Interviewer: The target is a DUF771 domain-containing protein from Limosilactobacillus: MQELKVNDHVTVKFDEEVVLVPQAQLEDLVNQSLLGRMWKIQDVAKQLGTSREWVRDQILNNPKFANEIGKLKVQGVVVKGPGRTSPWRFKATEFAKWLDQNMTRFNWDSTK

The starting antibody Fv, numbered sequentially along each chain, is: VH: EVQLQQSGPELVKPGASVKISCKASGYNLTYFDTNWMKQSPEKSLEWIGEIDNLRGNTTDNQKFKAKATLTVDKSSSTAYMQLKSLTSEDSAVYYCARNAGQYWGQGTSVTVSS VL: DIVLTQSPASLAVSLGQRATISCRASESLEKHGNSSLQWYQQKPGQPPKVLIYATSDLESGVPARFSGSGSGTDFSLNIHPVEEDDIAMYFCQQDSDDSVTFGGGTKLEIK

Predicted starting complex, target first:
């Protein structure tokens, strides 16, 4: 049981150990978990709660996003190495932002 | 809006080389790959290879590796395919395409005759 | 390479009826996902034009009477109802990490 005394008359009790942080600092720590990280397609799928095939079909190879994915490739946010067999890689910080900005445009009714 | 304009028909002798151009307009060439296909009257479409327009590296169908060379000129938004040591079996219509085939050029007829 | 076998090679269908074109792959396409199989229409003197991408997704501007289905090794293009404008060659295509291959084509005619 962890306690926080607000003033002489009020105490807040927590059933578990807690750490108090400013909300902006919490948001920064969450964002920093992606800093310097390169994602594989499996990481993108896990982030979205989907399959690798869903990410390939609904995002990477979807004509609706072809121009946008091409732009991300030029910017180095999406990386496909030389040759068709090279894996997809993603700059996690910037690609996560793009995913969040475009999340309502994805076909979530597709189960694949 | 999106167009791939190919160079005109080629009539050449055996042993010659030709260079087919594919000019992209209505989009940024470096956002997409260029693929090349061969179509002869008695055969289905055959894939020749793909060039990454941003980096210039290629993936070639092994059948065409000694026959075709793919290049790109980013400044003119033009992809090229050079066919060398031509024989009558190379007589076909050749297409460029954005990626695997979302948009195609109009085709370039190559006729090899003696 | 993955071989695509189309059947029939030629198909004659009455106006308003259903045309079904089969495409069979020499190995399963499941590891490549649905985006690996497309259908194209080619009219005389014209380049191919994409109809279906990712097995079943209709390209923008293509009439809803075209549909695609299938999985694994077996895929189909369905046209219902067939209209006179549909007289063309039809090709399936796989677009895998290693290669791109096409089916041999199916000629659709109106009888």
């Amino acid at each position: 049981m962890q306690e926080l005394k607000v003033n002489d008359h009020v105490t807040v009790k927590f059933d578990e150990e807690v750490v108090l942080v400013p909300q902006a600092q919490l948001e920064d720590l969450v964002n920093q978990s992606l800093l310097g990280r390169m994602w594989k397609i499996q990481d993108v799928a896990k982030q979205l709660g989907t399959s690798r095939e869903w990410v390939r079909d609904q995002i990477l190879n979807n004509p609706k996003f072809a121009n946008e994915i091409g732009k991300l490739k030029v910017q180095g946010v999406v990386v496909k190495g030389p040759g068709r067999t090279s894996p997809w890689r993603f700059k996690a910080t910037e690609f996560a932002k793009w995913l969040d900005q475009n999340m309502t445009r994805f076909n979530w009714d597709s189960t694949k | 809006e999106v167009q791939l304009q190919q160079s005109g028909p080629e009539l050449v002798k055996p042993g010659a080389s030709v260079k087919i151009s594919c000019k992209a307009s209505g989009y940024n060439l470096t956002y997409f790959d260029t693929n090349w296909m061969k179509q002869s009257p008695e055969k289905s479409l055959e894939w020749i290879g793909e060039i990454d327009n941003l980096r210039g590296n290629t993936t070639d169908n092994q059948k065409f590796k000694a026959k075709a060379t793919l290049t790109v000129d980013k400044s003119s938004s033009t992809a090229y395919m050079q066919l060398k040591s031509l024989t009558s079996e190379d007589s076909a219509v050749y297409y460029c395409a954005r990626n695997a085939g979302q948009y195609w050029g109009q085709g370039t007829s190559v006729t090899v005759s003696s | 390479d993955i071989v695509l076998t189309q059947s029939p090679a030629s198909l004659a269908v009455s106006l308003g009826q259903r045309a079904t074109i089969s495409c069979r792959a020499s190995e399963s396409l499941e590891k490549h996902g649905n985006s690996s199989l497309q259908w194209y229409q080619q009219k005389p003197g014209q380049p191919p034009k994409v109809l279906i991408y990712a097995t079943s997704d209709l390209e923008s501007g293509v009439p809803a009477r075209f549909s695609g289905s299938g999985s694994g090794t077996d895929f189909s293009l369905n046209i219902h109802p067939v209209e006179e404008d549909d007289i063309a060659m039809y090709f399936c295509q796989q677009d895998s990490d290693d290669s791109v291959t096409f089916g041999g084509g199916t000629k659709l005619e109106i009888k």

Designer: Every structure and binding outcome here is a prediction from modeled complexes, not a measurement.

Interviewer: Take light-chain Tyr53 to Asp and Ser99 to Ala. Tyr53 rests against target Pro63, and Ser99 grazes target Arg84. By your best estimate, does this mutant strengthen, weaken or preserve binding?

Designer: Weakens it greatly, by this estimate, with no reliable pose. Replacing a ring against proline with a charge may be costly. The starting design remains the reference until a mutant beats it.

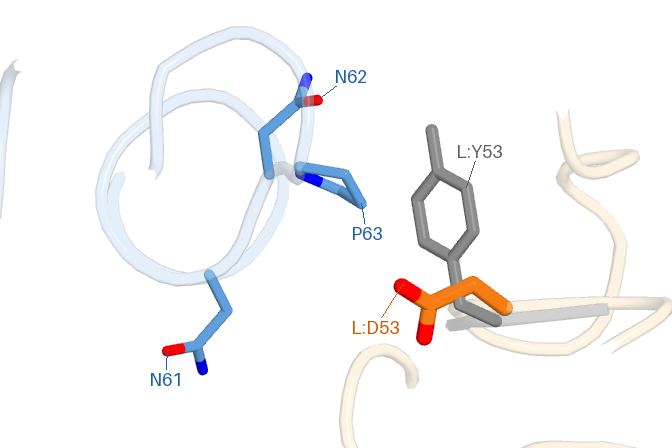
Light-chain Tyr53 to Asp on the earlier pose near target Pro63, with the old side chain gray, the new orange and target residues blue. Throughout, dashed lines are the polar contacts of just the one model drawn; the description keeps to bonds found in a majority of the models.

Interviewer: Light-chain Glu30 to Ser and Val100 to Leu? Glu30 has no stable contact, and Val100 brushes target Arg84. Does this raise, lower or preserve binding?

Designer: Raises it, as predicted, making this the reference. Ser30 lightly touches target Glu53 and Lys112, while Leu100 still just brushes Arg84. Such faint contacts don't explain the gain.

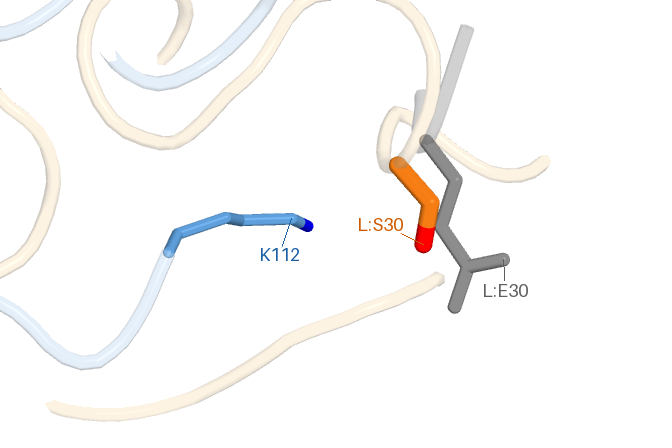
Light-chain Glu30 to Ser, with target Lys112.

Interviewer: Next, heavy-chain Phe32 to Ile and Arg55 to Leu, with light-chain Asp97 to Tyr. On the target, Phe32 contacts Ala66 and Asn67, Arg55 hydrogen-bonds to Lys80's backbone, and Asp97 skims Arg84 and Thr85. True or false: binding changes very little.

Designer: False; predicted binding deteriorates. Tyr97's backbone bonds to target Arg84, but Ile32 keeps only Ala66, and Leu55's side chain cannot hydrogen-bond. Those losses probably outweigh the gain.

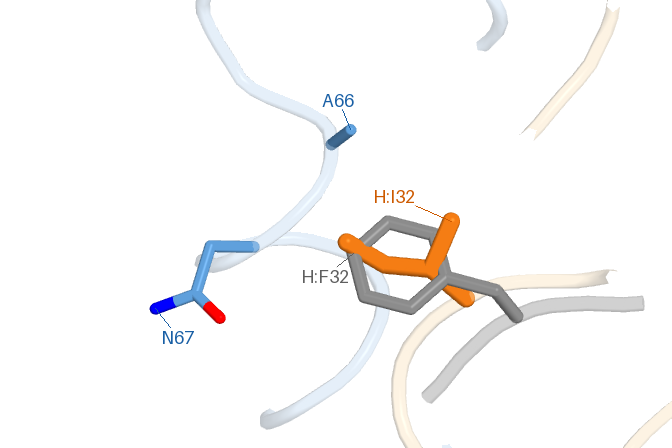
Heavy-chain Phe32 to Ile, with target Ala66 and Asn67.

Interviewer: Heavy-chain Leu54 to Asn and Asn99 to Glu? Leu54 lies against target Val74, and Asn99 has no lasting contact. True or false: this binds less well than the reference.

Designer: True, much less well in the model. Asn54 still meets Val74, and Glu99 only grazes target Lys73. A polar amide may suit valine poorly.

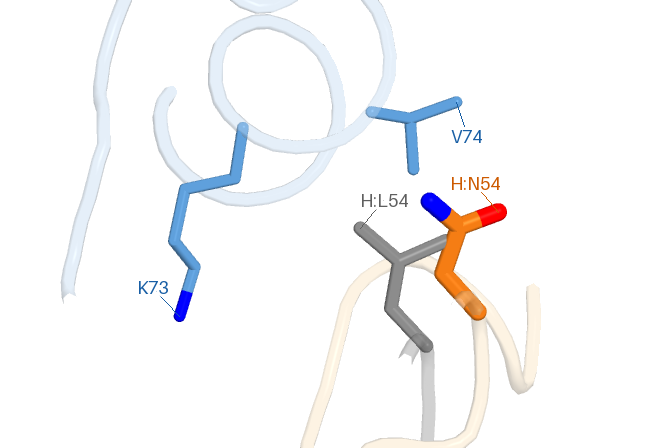
Heavy-chain Leu54 to Asn, with target Lys73 and Val74.

Interviewer: Consider heavy-chain Asn35 to Ser and Arg55 to Lys, plus light-chain Lys31 to Gln. Asn35 brushes target Arg84, Arg55 bonds to target Lys80, and Lys31 skims target Glu53 and Arg56. Upgrade or downgrade?

Designer: A predicted downgrade. Lys55 keeps its bond, but Ser35 and Gln31 lose contact, and heavy-chain Thr59 loses its hydrogen bond to Arg84's backbone. Looser contact around Arg84 may be responsible.

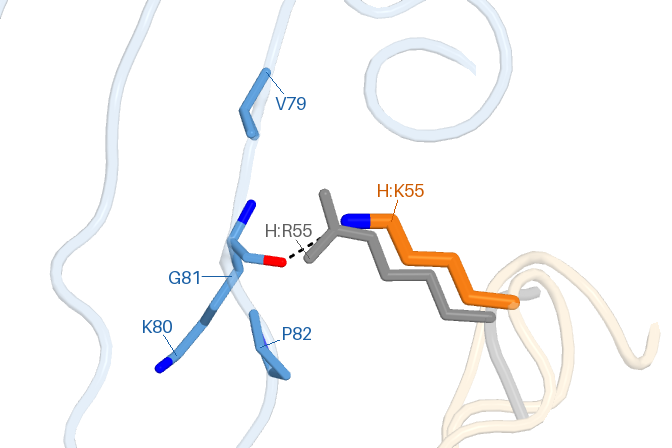
Heavy-chain Arg55 to Lys, with target Lys80 and Pro82.

Interviewer: What is your estimate for light-chain Lys31 to Asp, Gly33 to Asp and Ser99 to Pro? They make only glancing contacts, with target Glu53 and Arg56, Glu53 and Asp57, and Arg84, respectively.

Designer: Binding strengthens, by this estimate, and this becomes the reference. Asp33 contacts target Ile41 and forms a salt bridge with target Arg52, while Asp31 and Pro99 make no stable contact. Heavy-chain Asn35 and light-chain Asn34 gain hydrogen bonds to Arg84, though some heavy-chain packing goes. A more acidic loop plausibly suits the nearby arginines.

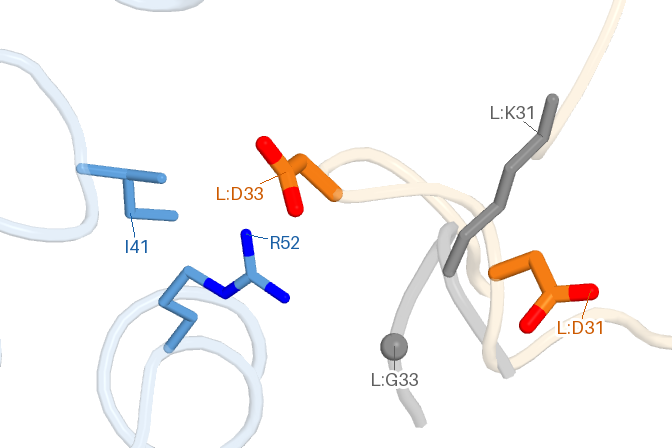
Light-chain Gly33 to Asp and Lys31 to Asp, with the old binder laid onto the new pose, near target Ile41 and Arg52.

Interviewer: Now light-chain Asp33 to Ser, Asn34 to Tyr and Asp98 to Tyr. Asp33 holds target Ile41 and Arg52. Asn34 hydrogen-bonds to target Trp88 and the Arg84 and Ser86 backbones. Asp98 lies against target Gly83 and Arg84, with a hydrogen bond and salt bridge to the latter. Is binding raised, lowered or preserved?

Designer: Lowered sharply in the prediction, with no dependable pose. Removing the acidic partners of both arginines is a plausible cause.

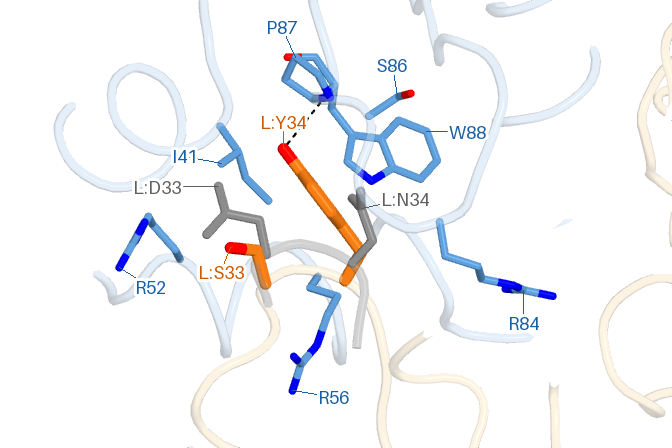
Light-chain Asn34 to Tyr and Asp33 to Ser, with target Arg52, Arg84 and Trp88.

Interviewer: Heavy-chain Asn35 to Val and Leu54 to Val, with light-chain Asn34 to Asp? Both asparagines bond to target Arg84, and Leu54 meets target Val74. True or false: binding hardly changes.

Designer: False; modeled binding deteriorates badly. Val35 loses contact, Val54 scarcely reaches Val74, and Asp34 loses the hydrogen bonds. Heavy-chain Asp33 gains a salt bridge to target Lys73, but heavy-chain Glu50 loses its bridge to Arg84. The network around Arg84 seems to unravel.

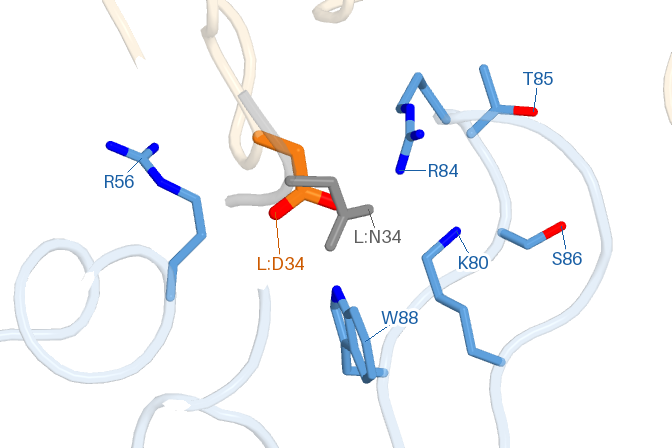
Light-chain Asn34 to Asp, with target Arg84, Ser86 and Trp88.

Interviewer: Take just light-chain Asn34 to Tyr and Asp98 to Tyr, both at residues bonded to target Arg84. True or false: this binds less well than the reference.

Designer: True, far less well by prediction, again without a reliable pose. So retaining light-chain Asp33 doesn't rescue this pair, though either tyrosine could be responsible.

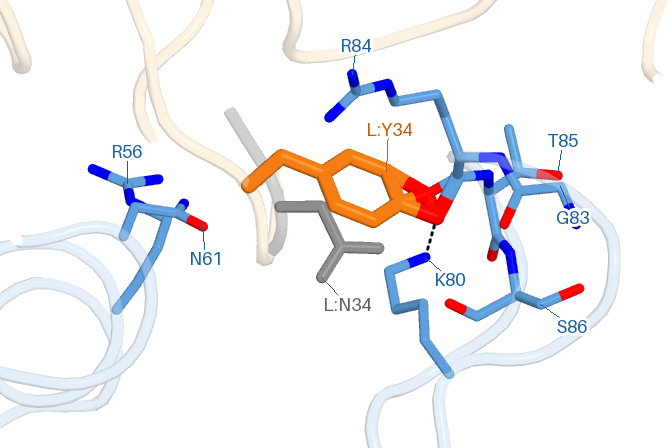
Light-chain Asn34 to Tyr, with target Lys80, Arg84 and Ser86.

Interviewer: Heavy-chain Leu54 to Tyr, with light-chain Asn34 to Leu and Ser35 to Asn? Leu54 meets target Val74, Asn34 bonds around target Arg84, and Ser35's backbone bonds to target Arg56. Upgrade or downgrade?

Designer: A computed downgrade. Tyr54 keeps Val74, Leu34 leans on Arg56, and Asn35 only grazes it. The lost light-chain hydrogen bonds probably matter.

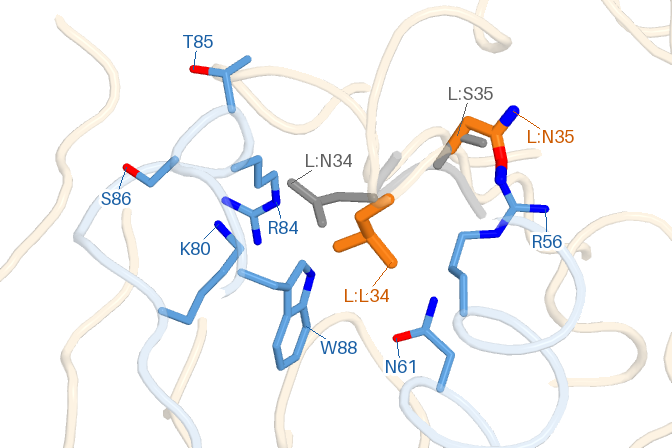
Light-chain Asn34 to Leu and Ser35 to Asn, with target Arg56, Arg84 and Trp88.

Interviewer: Your estimate for heavy-chain Asn57 to Tyr, with light-chain Thr55 to Gly and Asp97 to Asn? Asn57 brushes target Pro82, Thr55 has no stable contact, and Asp97 rests on target Thr85.

Designer: Binding weakens greatly, by this estimate. Tyr57 settles against Pro82, Gly55 stays out of contact, and Asn97 loosens from Thr85. The pose shifts, and light-chain Asp33 loses target Ile41 and Arg52. Light-chain Asp31 pairs with target Arg56 but nears target Glu53, likely an unfavorable meeting of like charges.

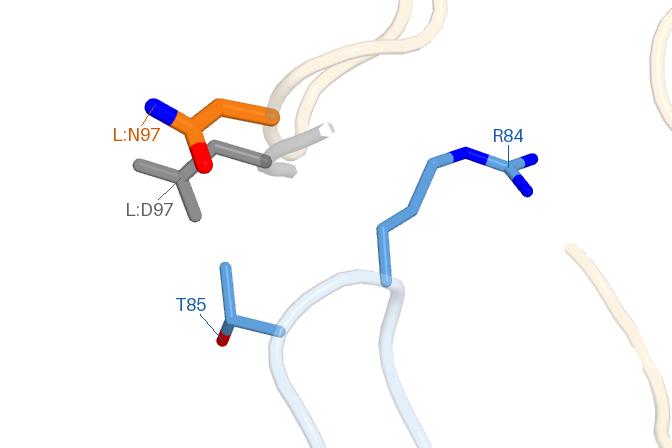
Light-chain Asp97 to Asn, with target Arg84 and Thr85.

Interviewer: Next, heavy-chain Thr59 to Tyr, with light-chain Asp33 to Val and Leu100 to Gln. On the target, Thr59 bonds to Gly83's backbone, Asp33 pairs with Arg52, and Leu100 now presses against Arg84. Is binding raised, lowered or preserved?

Designer: Lowered, the model says. Tyr59 covers target Pro82 and Gly83, but Val33 meets Arg52 without a charge, Gln100 recedes, and light-chain Asp98 loses its Arg84 salt bridge. Added packing apparently cannot replace those charge pairs.

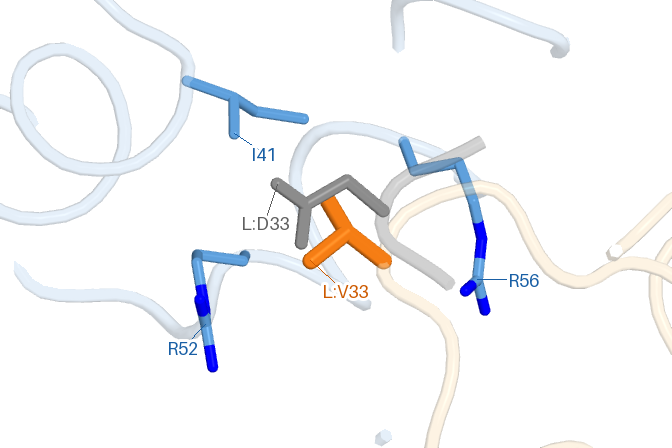
Light-chain Asp33 to Val, with target Ile41, Arg52 and Arg56.

Interviewer: Heavy-chain Asn57 to Leu, with light-chain Asn34 to Leu and Asp98 to Glu? Asn57 skims target Pro82, and the other two bond to target Arg84. True or false: binding changes very little.

Designer: False; predicted binding falls steeply. Leu57 contacts Pro82, and Leu34 lies against target Lys80, Arg84 and Trp88. But Leu34 makes no hydrogen bonds and Glu98 no salt bridge, which may explain the drop.

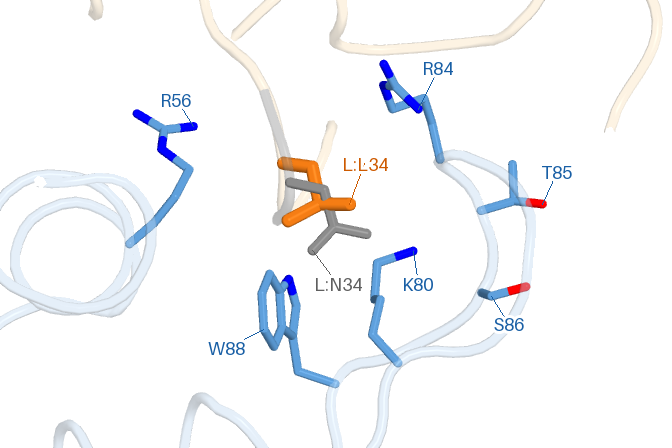
Light-chain Asn34 to Leu, with target Lys80, Arg84 and Trp88.

Interviewer: Consider heavy-chain Gln102 to Glu, with light-chain Asp57 to Asn and Asp98 to Glu. Gln102 grazes target Pro63, while the aspartates form salt bridges with target Lys112 and Arg84, respectively. True or false: this binds less well than the reference.

Designer: True, as modeled. Glu102 contacts Pro63 and Glu98 keeps its bridge, but Asn57 trades Lys112 for a hydrogen bond to target Gln58. Heavy-chain Asn35 and Thr59 lose their bonds too, perhaps because the longer glutamate disturbs that region.

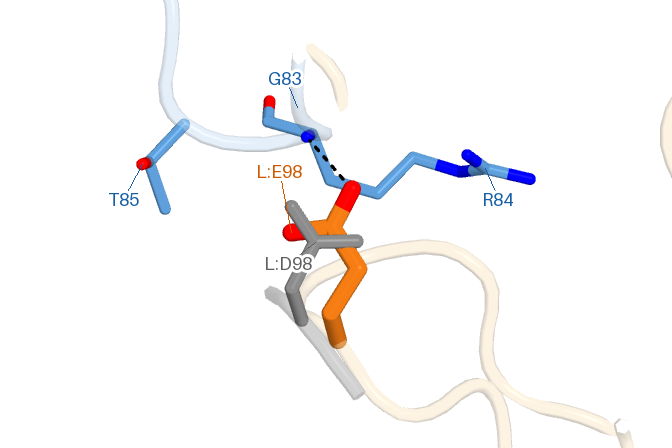
Light-chain Asp98 to Glu, with target Gly83, Arg84 and Thr85.

Interviewer: Heavy-chain Tyr31 to Ser and light-chain Asn34 to Asp? Tyr31 spans target Asn67, Gly70, Lys71 and Val74, and Asn34 bonds to target Arg84, Ser86 and Trp88. Upgrade or downgrade?

Designer: A large predicted downgrade, with no trustworthy pose. Serine is probably too small to cover that helix, and aspartate's side chain cannot donate hydrogen bonds as asparagine's does.

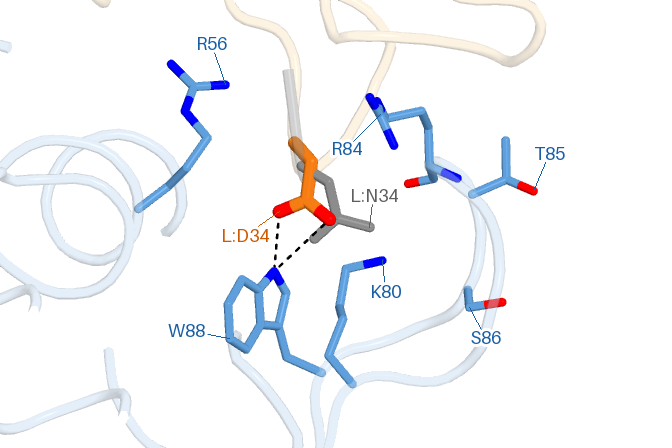
Light-chain Asn34 to Asp, with target Arg56, Arg84 and Trp88.

Interviewer: Your estimate for light-chain Asn34 to Tyr, Glu59 to Tyr and Ser96 to Ala? Asn34 has those same bonds, Glu59 brushes target Pro63, and Ser96 skims target Arg84 and Thr85.

Designer: Binding strengthens, by this estimate, giving a new reference. Tyr34 lies against target Lys80, Arg84 and Trp88, its backbone bonding to target Asn61. Tyr59 rests on Pro63, Ala96 grazes Arg84, and light-chain Asp31 gains a salt bridge to target Arg52. The rings likely add useful packing. Since Tyr34 is tolerated here, light-chain Asp98 to Tyr becomes the likelier cause of the earlier paired losses.

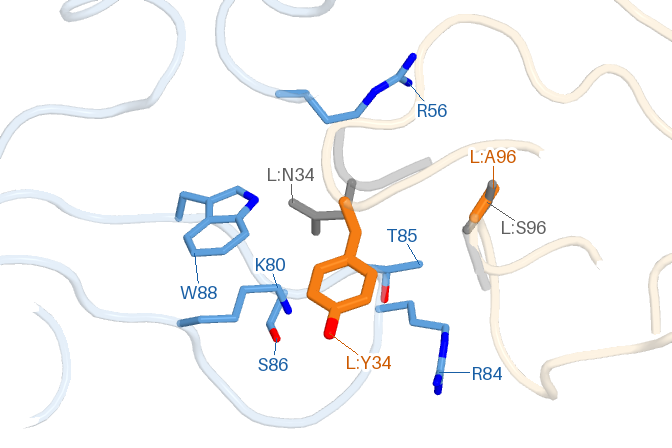
Light-chain Asn34 to Tyr and Ser96 to Ala, with target Lys80, Arg84 and Trp88.

Interviewer: Which design is best overall?

Designer: That last mutant, predicted to bind far better than the start. It carries light-chain Ser30, Asp31, Asp33, Tyr34, Ala96, Tyr59, Pro99 and Leu100, with the heavy chain unchanged: VH: EVQLQQSGPELVKPGASVKISCKASGYNLTYFDTNWMKQSPEKSLEWIGEIDNLRGNTTDNQKFKAKATLTVDKSSSTAYMQLKSLTSEDSAVYYCARNAGQYWGQGTSVTVSS VL: DIVLTQSPASLAVSLGQRATISCRASESLSDHDYSSLQWYQQKPGQPPKVLIYATSDLYSGVPARFSGSGSGTDFSLNIHPVEEDDIAMYFCQQDADDPLTFGGGTKLEIK

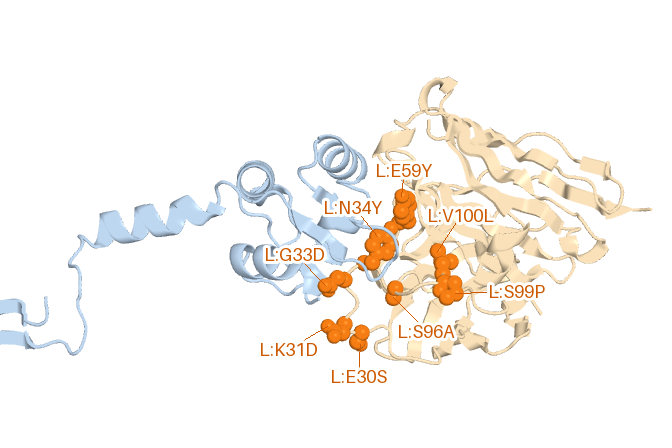
The final complex, target pale blue and binder pale orange, with side chains that differ from the start as orange spheres.

Interviewer: What does this target want from a binder?

Designer: The predictions favor acids facing its basic residues: heavy-chain Glu50 and light-chain Asp95 and Asp98 at Arg84, light-chain Asp31 and Asp33 at Arg52, and light-chain Asp57 at Lys112. They also favor large packing side chains: heavy-chain Tyr31, Phe32 and Leu54 along the target helix from Ala66 to Val74, light-chain Tyr53 and Tyr59 at target Pro63, and light-chain Tyr34 beside target Trp88.

No substitution appears alone, so individual credit is inferred. Still, the predictions discourage neutralizing those acids, shrinking those packing residues, lengthening light-chain Asp98, or putting Asp or Leu at light-chain position 34.